Q: The target is a TfoX N-terminal domain-containing protein from a Rhodospirillales bacterium: MAGTHVADLQSLISRMAPKMGDGVRLECKRFFSGAAAYADGRIFMTLTPAGLALKLPEHGRATLMAAGGRPLRYFPNAPVKKEYVLCPSELGDEALAHWIALSVTFVQRKP

The starting minibinder is: SRERRLRDRIAEELRRLYEYAGDLRRGREVEREIRRARNLREIREILRRRGESYEVVEDVIEAEQ

The two are predicted to dock like this:
Amino acid sequence: MAGTHVADLQSLISRMAPKMGDGVRLECKRFFSGAAAYADGRIFMTLTPAGLALKLPEHGRATLMAAGGRPLRYFPNAPVKKEYVLCPSELGDEALAHWIALSVTFVQRKP
Amino acid sequence: SRERRLRDRIAEELRRLYEYAGDLRRGREVEREIRRARNLREIREILRRRGESYEVVEDVIEAEQ
Repeated sequence: MAGTHVADLQSLISRMAPKMGDGVRLECKRFFSGAAAYADGRIFMTLTPAGLALKLPEHGRATLMAAGGRPLRYFPNAPVKKEYVLCPSELGDEALAHWIALSVTFVQRKP
Repeated sequence: SRERRLRDRIAEELRRLYEYAGDLRRGREVEREIRRARNLREIREILRRRGESYEVVEDVIEAEQ
């Protein structure tokens, strides 16, 4: 159901964009058979059969893991994607906006 | 060679990304294209033409170092 991933992620971005302020351009695109979101051309979030995952700095990853997040593997036996965490399924919009904002800041500061 | 192993690893990873999502045809197509690539520049171009992120390739490269 790759088409539904793009639609779902685009919908999420549309809800979150007003909460991010005016300085960042968010885009949603196909990511293989899932979807990915980009902040000023830098990937920061994916939505795939594995779930919703955010690219985060090390401290953010540790905190989200403690709150129910999990390591990201895109398929069984795949390598863990070190900079990502799968979000817990029960995050409300306020909590998710916080994590998305942290993720966007993280990828924009990368070299 | 190390470069051949890296290319084959990349091809397998990308194929499986599509297969896990149920897109067996695109998985095979991408695998074939990557296995024909002569270097990382050609792989980057393949992904760019397909509108796909190069990040998965970067992850494989980092893991092999």

A: All structures and binding outcomes here are computational predictions, and none has been measured.

Q: What do Glu52Leu, Glu55Phe and Asp59Asn do to the starting binder?

A: The calculation disfavors them. The original acids form salt bridges with target Arg30, Lys55 and Lys81, respectively. Neutral replacements cannot keep those charge pairs, which may matter, but the variant has no reliable placement.

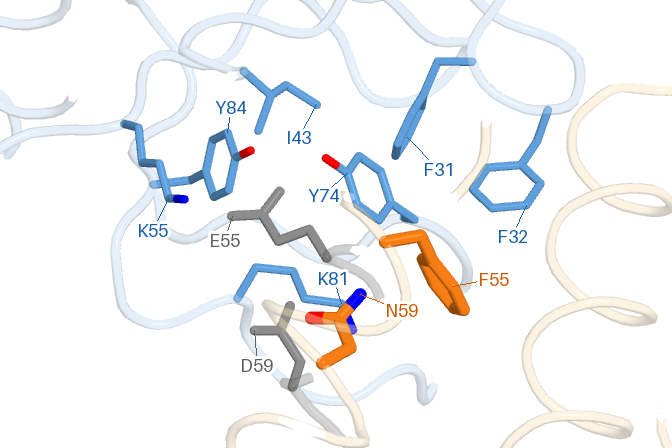
Glu55Phe and Asp59Asn are overlaid on the earlier pose near target Lys55 and Lys81, with old side chains gray, new ones orange and target residues blue. Here and below, any dashes link polar atoms that lie close in one sampled model; a bond that most other predictions lack is treated as absent in the text.

Q: How about Tyr18Val with Ser53Ile?

A: The pair is expected to reduce affinity. Binder Tyr18, in helix 1, rests against target Phe32, and loop residue Ser53 against target Phe31. Valine may lack the ring's reach, though the new contacts are uncertain.

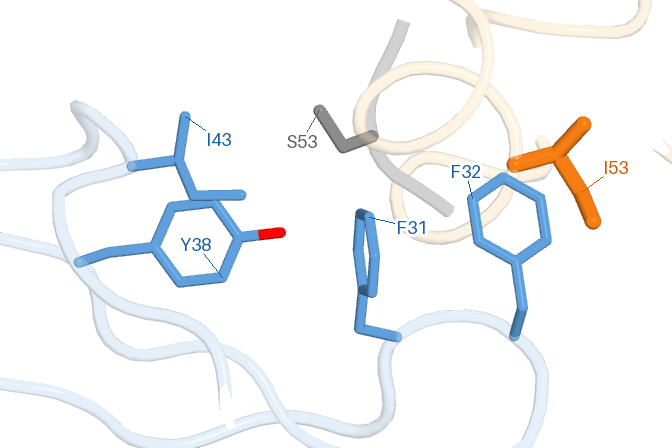
Ser53Ile is overlaid on the earlier pose near target Phe31 and Phe32.

Q: And Leu17Phe with Glu55Lys?

A: The modelled interaction gets weaker. Binder Leu17 nestles among target Phe32, Tyr74 and Phe75, where a rigid ring might fit poorly, while the new lysine could repel target Lys55. Without a dependable structure, both explanations are tentative.

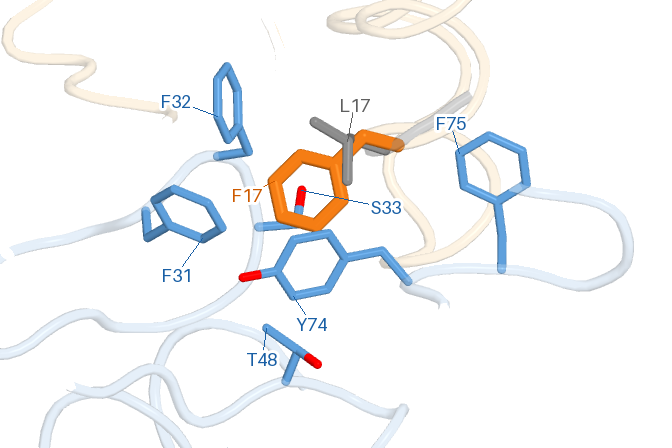
Leu17Phe is overlaid on the earlier pose among target Phe32, Tyr74 and Phe75.

Q: What comes of Glu52Arg, Glu55Leu and Asp59Gly?

A: This variant is less likely to bind, by the model. Its position is unresolved, but it removes the acids paired with target Arg30, Lys55 and Lys81, and glycine may loosen helix 4.

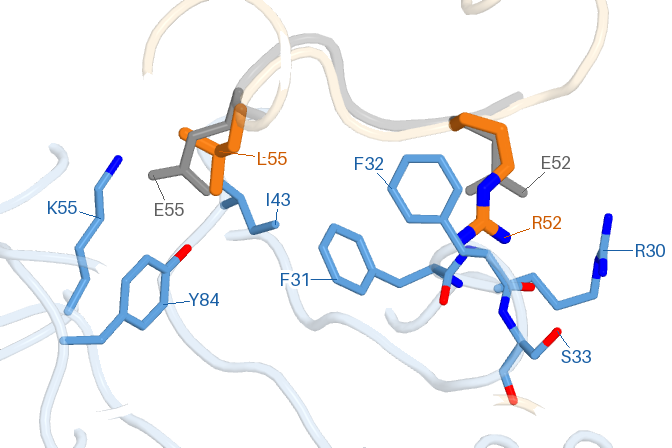
Glu55Leu and Glu52Arg are overlaid on the earlier pose near target Arg30 and Lys55.

Q: What about Leu14Val and Leu17Val?

A: They are disfavored by the calculation, so the starting design remains the incumbent, the best so far. Both helix 1 leucines touch target Phe32. Valine is shorter and less suited to helices, a plausible cost, although no trustworthy arrangement emerges.

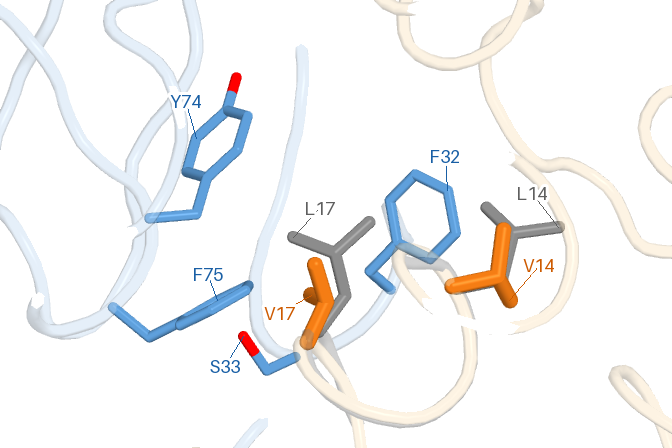
Leu17Val and Leu14Val appear with target Phe32, Tyr74 and Phe75.

Q: How does a round with Leu17Met and Glu52Leu go?

A: It is expected to enhance affinity, and both edits carry forward. Flexible Met17 keeps leucine's aromatic partners and also reaches target Phe31. Binder Leu52 gives up the salt bridge to target Arg30 and a backbone hydrogen bond to Phe32, yet still lies against Phe32. Binder Glu58 now pairs with target Lys55. Better nonpolar fit may outweigh the losses, but neither edit is isolated.

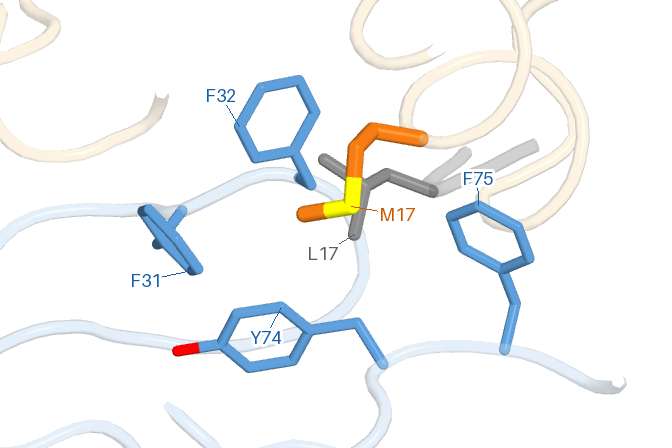
Leu17Met appears among target Phe31, Phe32, Tyr74 and Phe75.

Q: On that incumbent, what do Tyr18Met and Glu55Phe do?

A: The modelled interaction gets much weaker, with no clear binding geometry. The binder loses a ring that meets target Phe32 and an acid that pairs with target Lys55; either loss could contribute.

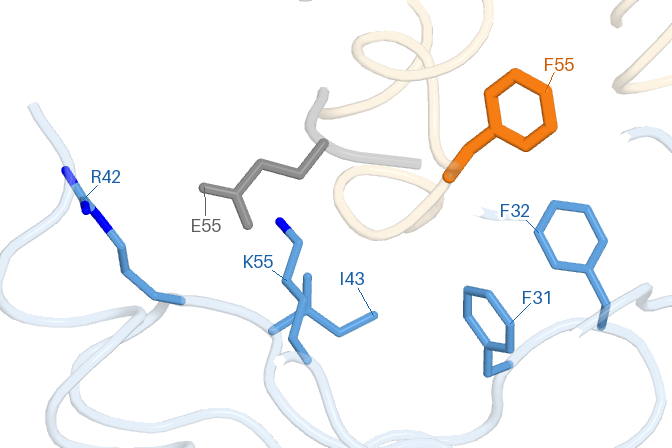
Glu55Phe is overlaid on the earlier pose near target Ile43 and Lys55.

Q: And Arg16Glu with Gly51Leu?

A: The calculation strongly disfavors them. Binder Arg16 leans on target Phe75, while Gly51 only grazes target Tyr38. Leucine might strain a loop shape that glycine permits, but the variant is too uncertainly placed to tell.

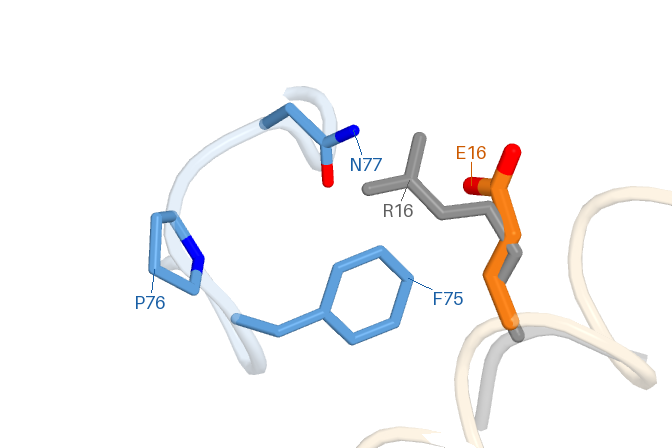
Arg16Glu appears beside target Phe75 and Pro76.

Q: What happens with Ala21Arg and Leu52Tyr?

A: Binding becomes far less likely, by the model. Binder Ala21 sits against target Phe32 and Ser33, and Leu52 also meets Phe32. Larger side chains may crowd this patch, though their contacts cannot be assigned.

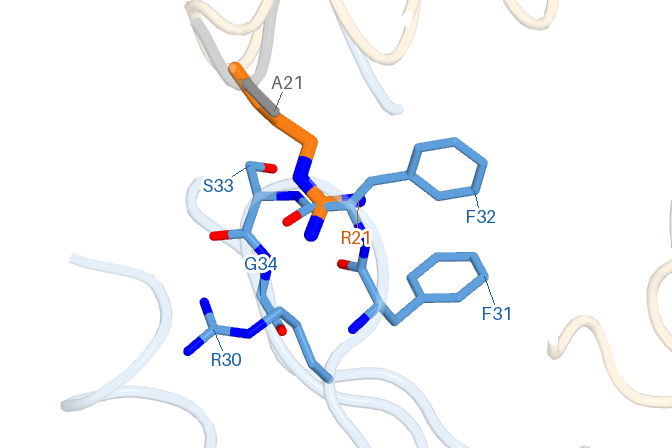
Ala21Arg is overlaid on the earlier pose near target Phe32 and Ser33.

Q: How do Glu13Phe, Arg16Gly and Glu45Arg fare?

A: They are strongly favored by the calculation and join the incumbent. Binder position 13, in helix 1, trades a salt bridge with target Lys81 for packing against Phe75 and Pro79, ring surfaces that suit phenylalanine. Binder Gly16 only brushes Phe75, and position 45, in helix 3, has no lasting target contact before or after. The new packing is a plausible cause, but the edits share the credit.

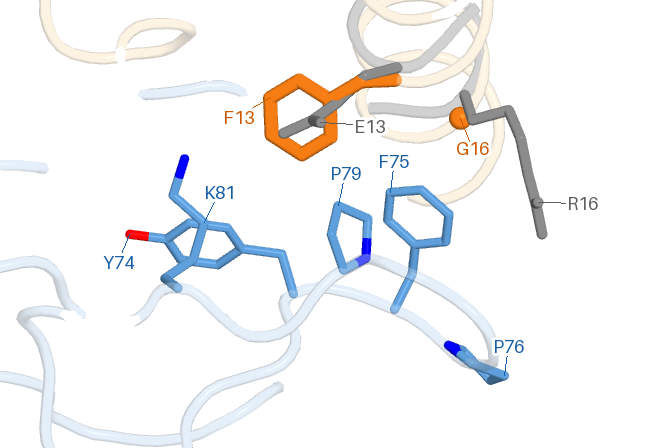
Glu13Phe and Arg16Gly appear with target Phe75, Pro79 and Lys81.

Q: What about Gly16Glu, Met17Tyr and Val56Ala?

A: They are expected to reduce affinity sharply. Tyrosine may be too bulky for methionine's place among the target's aromatic rings, and alanine could thin the packing of binder Val56 against target Phe31 and Phe32. No reliable complex is available to settle this.

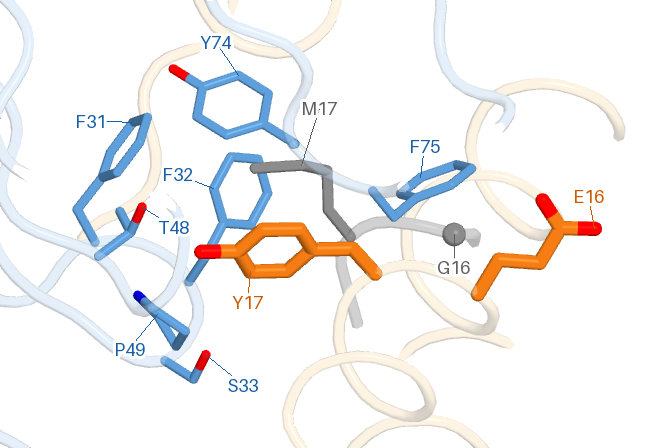
Met17Tyr and Gly16Glu appear with target Phe31, Phe32, Tyr74 and Phe75.

Q: And Ala21Gly with Asp23Glu?

A: The modelled interaction gets stronger, and both are kept. Binder Gly21 only skims target Met1, Ser33 and Pro49. In the adjoining loop, Glu23 forms a salt bridge with target Arg30 and touches Ser33, whereas aspartate had no steady partner. Binder Tyr18 gains a backbone hydrogen bond to Ser33. Less bulk and a longer acid may together allow a closer fit.

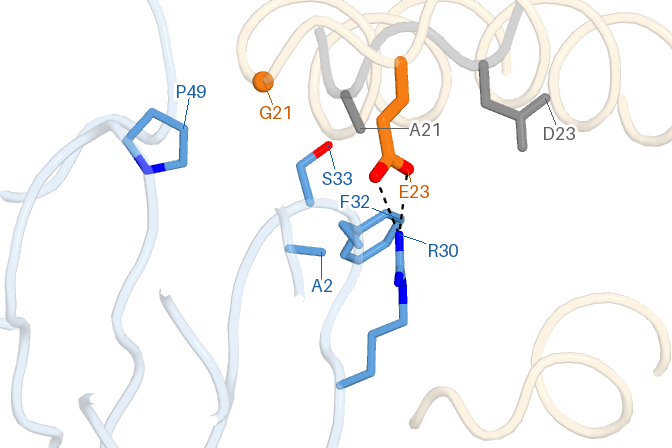
Ala21Gly and Asp23Glu appear near target Arg30, Ser33 and Pro49.

Q: What follows from Met17Glu, Leu52Ile and Glu62Lys?

A: This round is heavily disfavored by the calculation. The binder shifts, and its Glu17 hydrogen-bonds to target Ser33 but retains only Phe32 of methionine's aromatic partners. A charge in such oily surroundings is probably costly. Binder Ile52 keeps Phe32 but loses Phe31, and Lys62 forfeits the salt bridge to target Lys82.

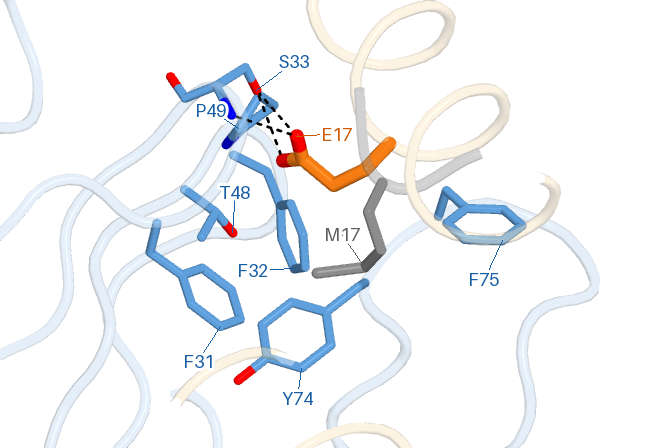
Met17Glu appears with target Phe32, Ser33, Tyr74 and Phe75.

Q: How about Leu14Ala and Ala63Asp?

A: By the model, this variant is more likely to bind, and it becomes the incumbent. Binder Ala14 still touches target Phe32. Position 63, previously without steady contact, now hydrogen-bonds along target Lys81, Lys82 and Glu83, largely through their backbone, and lies against Tyr84. Those bonds may offset the like charge of Glu83. The binder also shifts, bringing its Phe13 onto target Phe32 and Tyr74 and off Pro79, so either edit could matter.

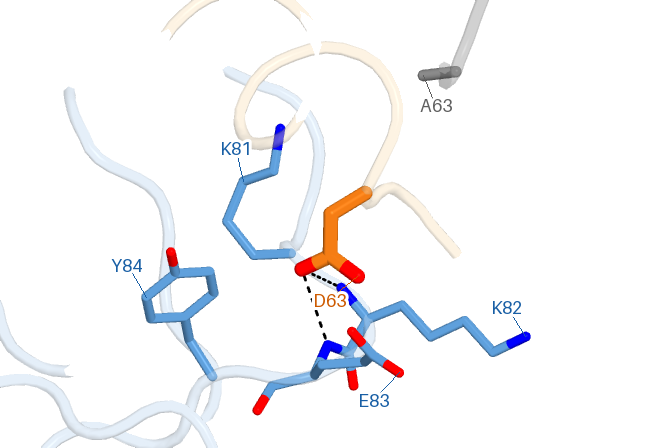
Ala63Asp appears beside target Lys81 through Tyr84, with the old binder overlaid on the new pose.

Q: What do Gly21Ser and Ile61Ser do?

A: A large drop in affinity is expected. Binder Ser21 stays in faint contact with target Ser33 and Pro49, while position 61, in helix 4, loses its backbone hydrogen bond to target Lys81. As the binder moves, its Tyr18 loses the bond to Ser33 and its Val56 leaves target Tyr38 and Ile43. Position 21 may have little spare room, though either edit could drive the shift.

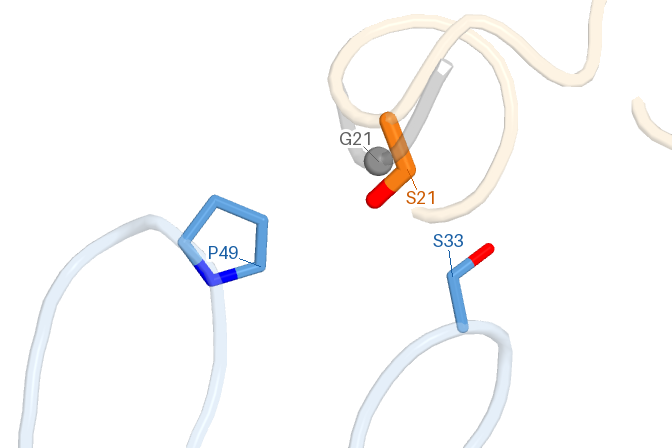
Gly21Ser appears near target Ser33 and Pro49.

Q: And Met17Leu with Asp63Ala?

A: The modelled interaction becomes far weaker. Binder Leu17 misses target Phe31, Ala63 loses the hydrogen bonds along target Lys81 to Glu83, and the pose shifts. This supports the value of methionine's reach or aspartate's bonding without separating them.

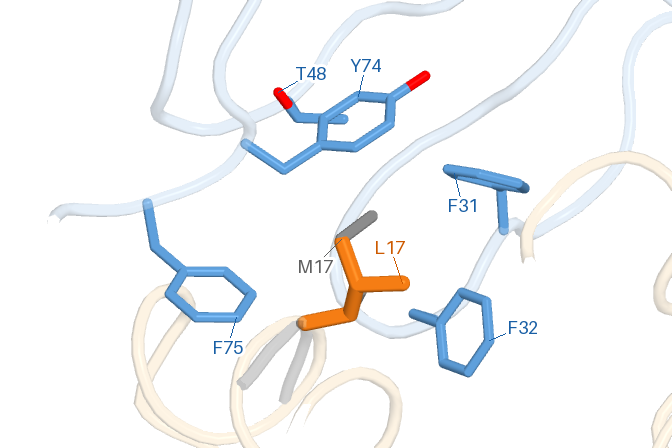
Met17Leu appears among target Phe31, Phe32, Tyr74 and Phe75.

Q: Which design is best overall?

A: The incumbent carrying Glu13Phe, Leu14Ala, Arg16Gly, Leu17Met, Ala21Gly, Asp23Glu, Glu45Arg, Glu52Leu and Ala63Asp is strongly favored over the start, with a confidently predicted interface. Its sequence is: SRERRLRDRIAEFARGMYEYGGELRRGREVEREIRRARNLREIRRILRRRGLSYEVVEDVIEDEQ

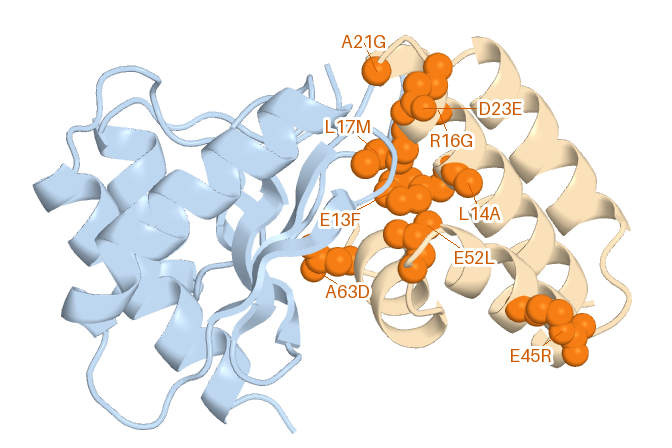
The whole complex shows the target in pale blue and the binder in pale orange, with side chains changed from the start as orange spheres.

Q: What does this target want from a binder?

A: The predictions favor nonpolar cover for target Phe31, Phe32, Tyr74 and Phe75, supplied by aromatic rings at binder positions 13, 18 and 20, flexible methionine at 17 and leucine at 52. Small residues at 14 and 21 accompany that fit. Around it, they favor acids that reach polar partners: binder Glu23 at target Ser33, Asp59 at target Lys55, and Asp63 along the target's Lys81 to Glu83 loop.

They disfavor designs with a ring, a charge or valine at binder position 17, added bulk at 21, or the loss of Glu55 or Asp63. Because every round combines edits, these preferences for individual positions remain inferences.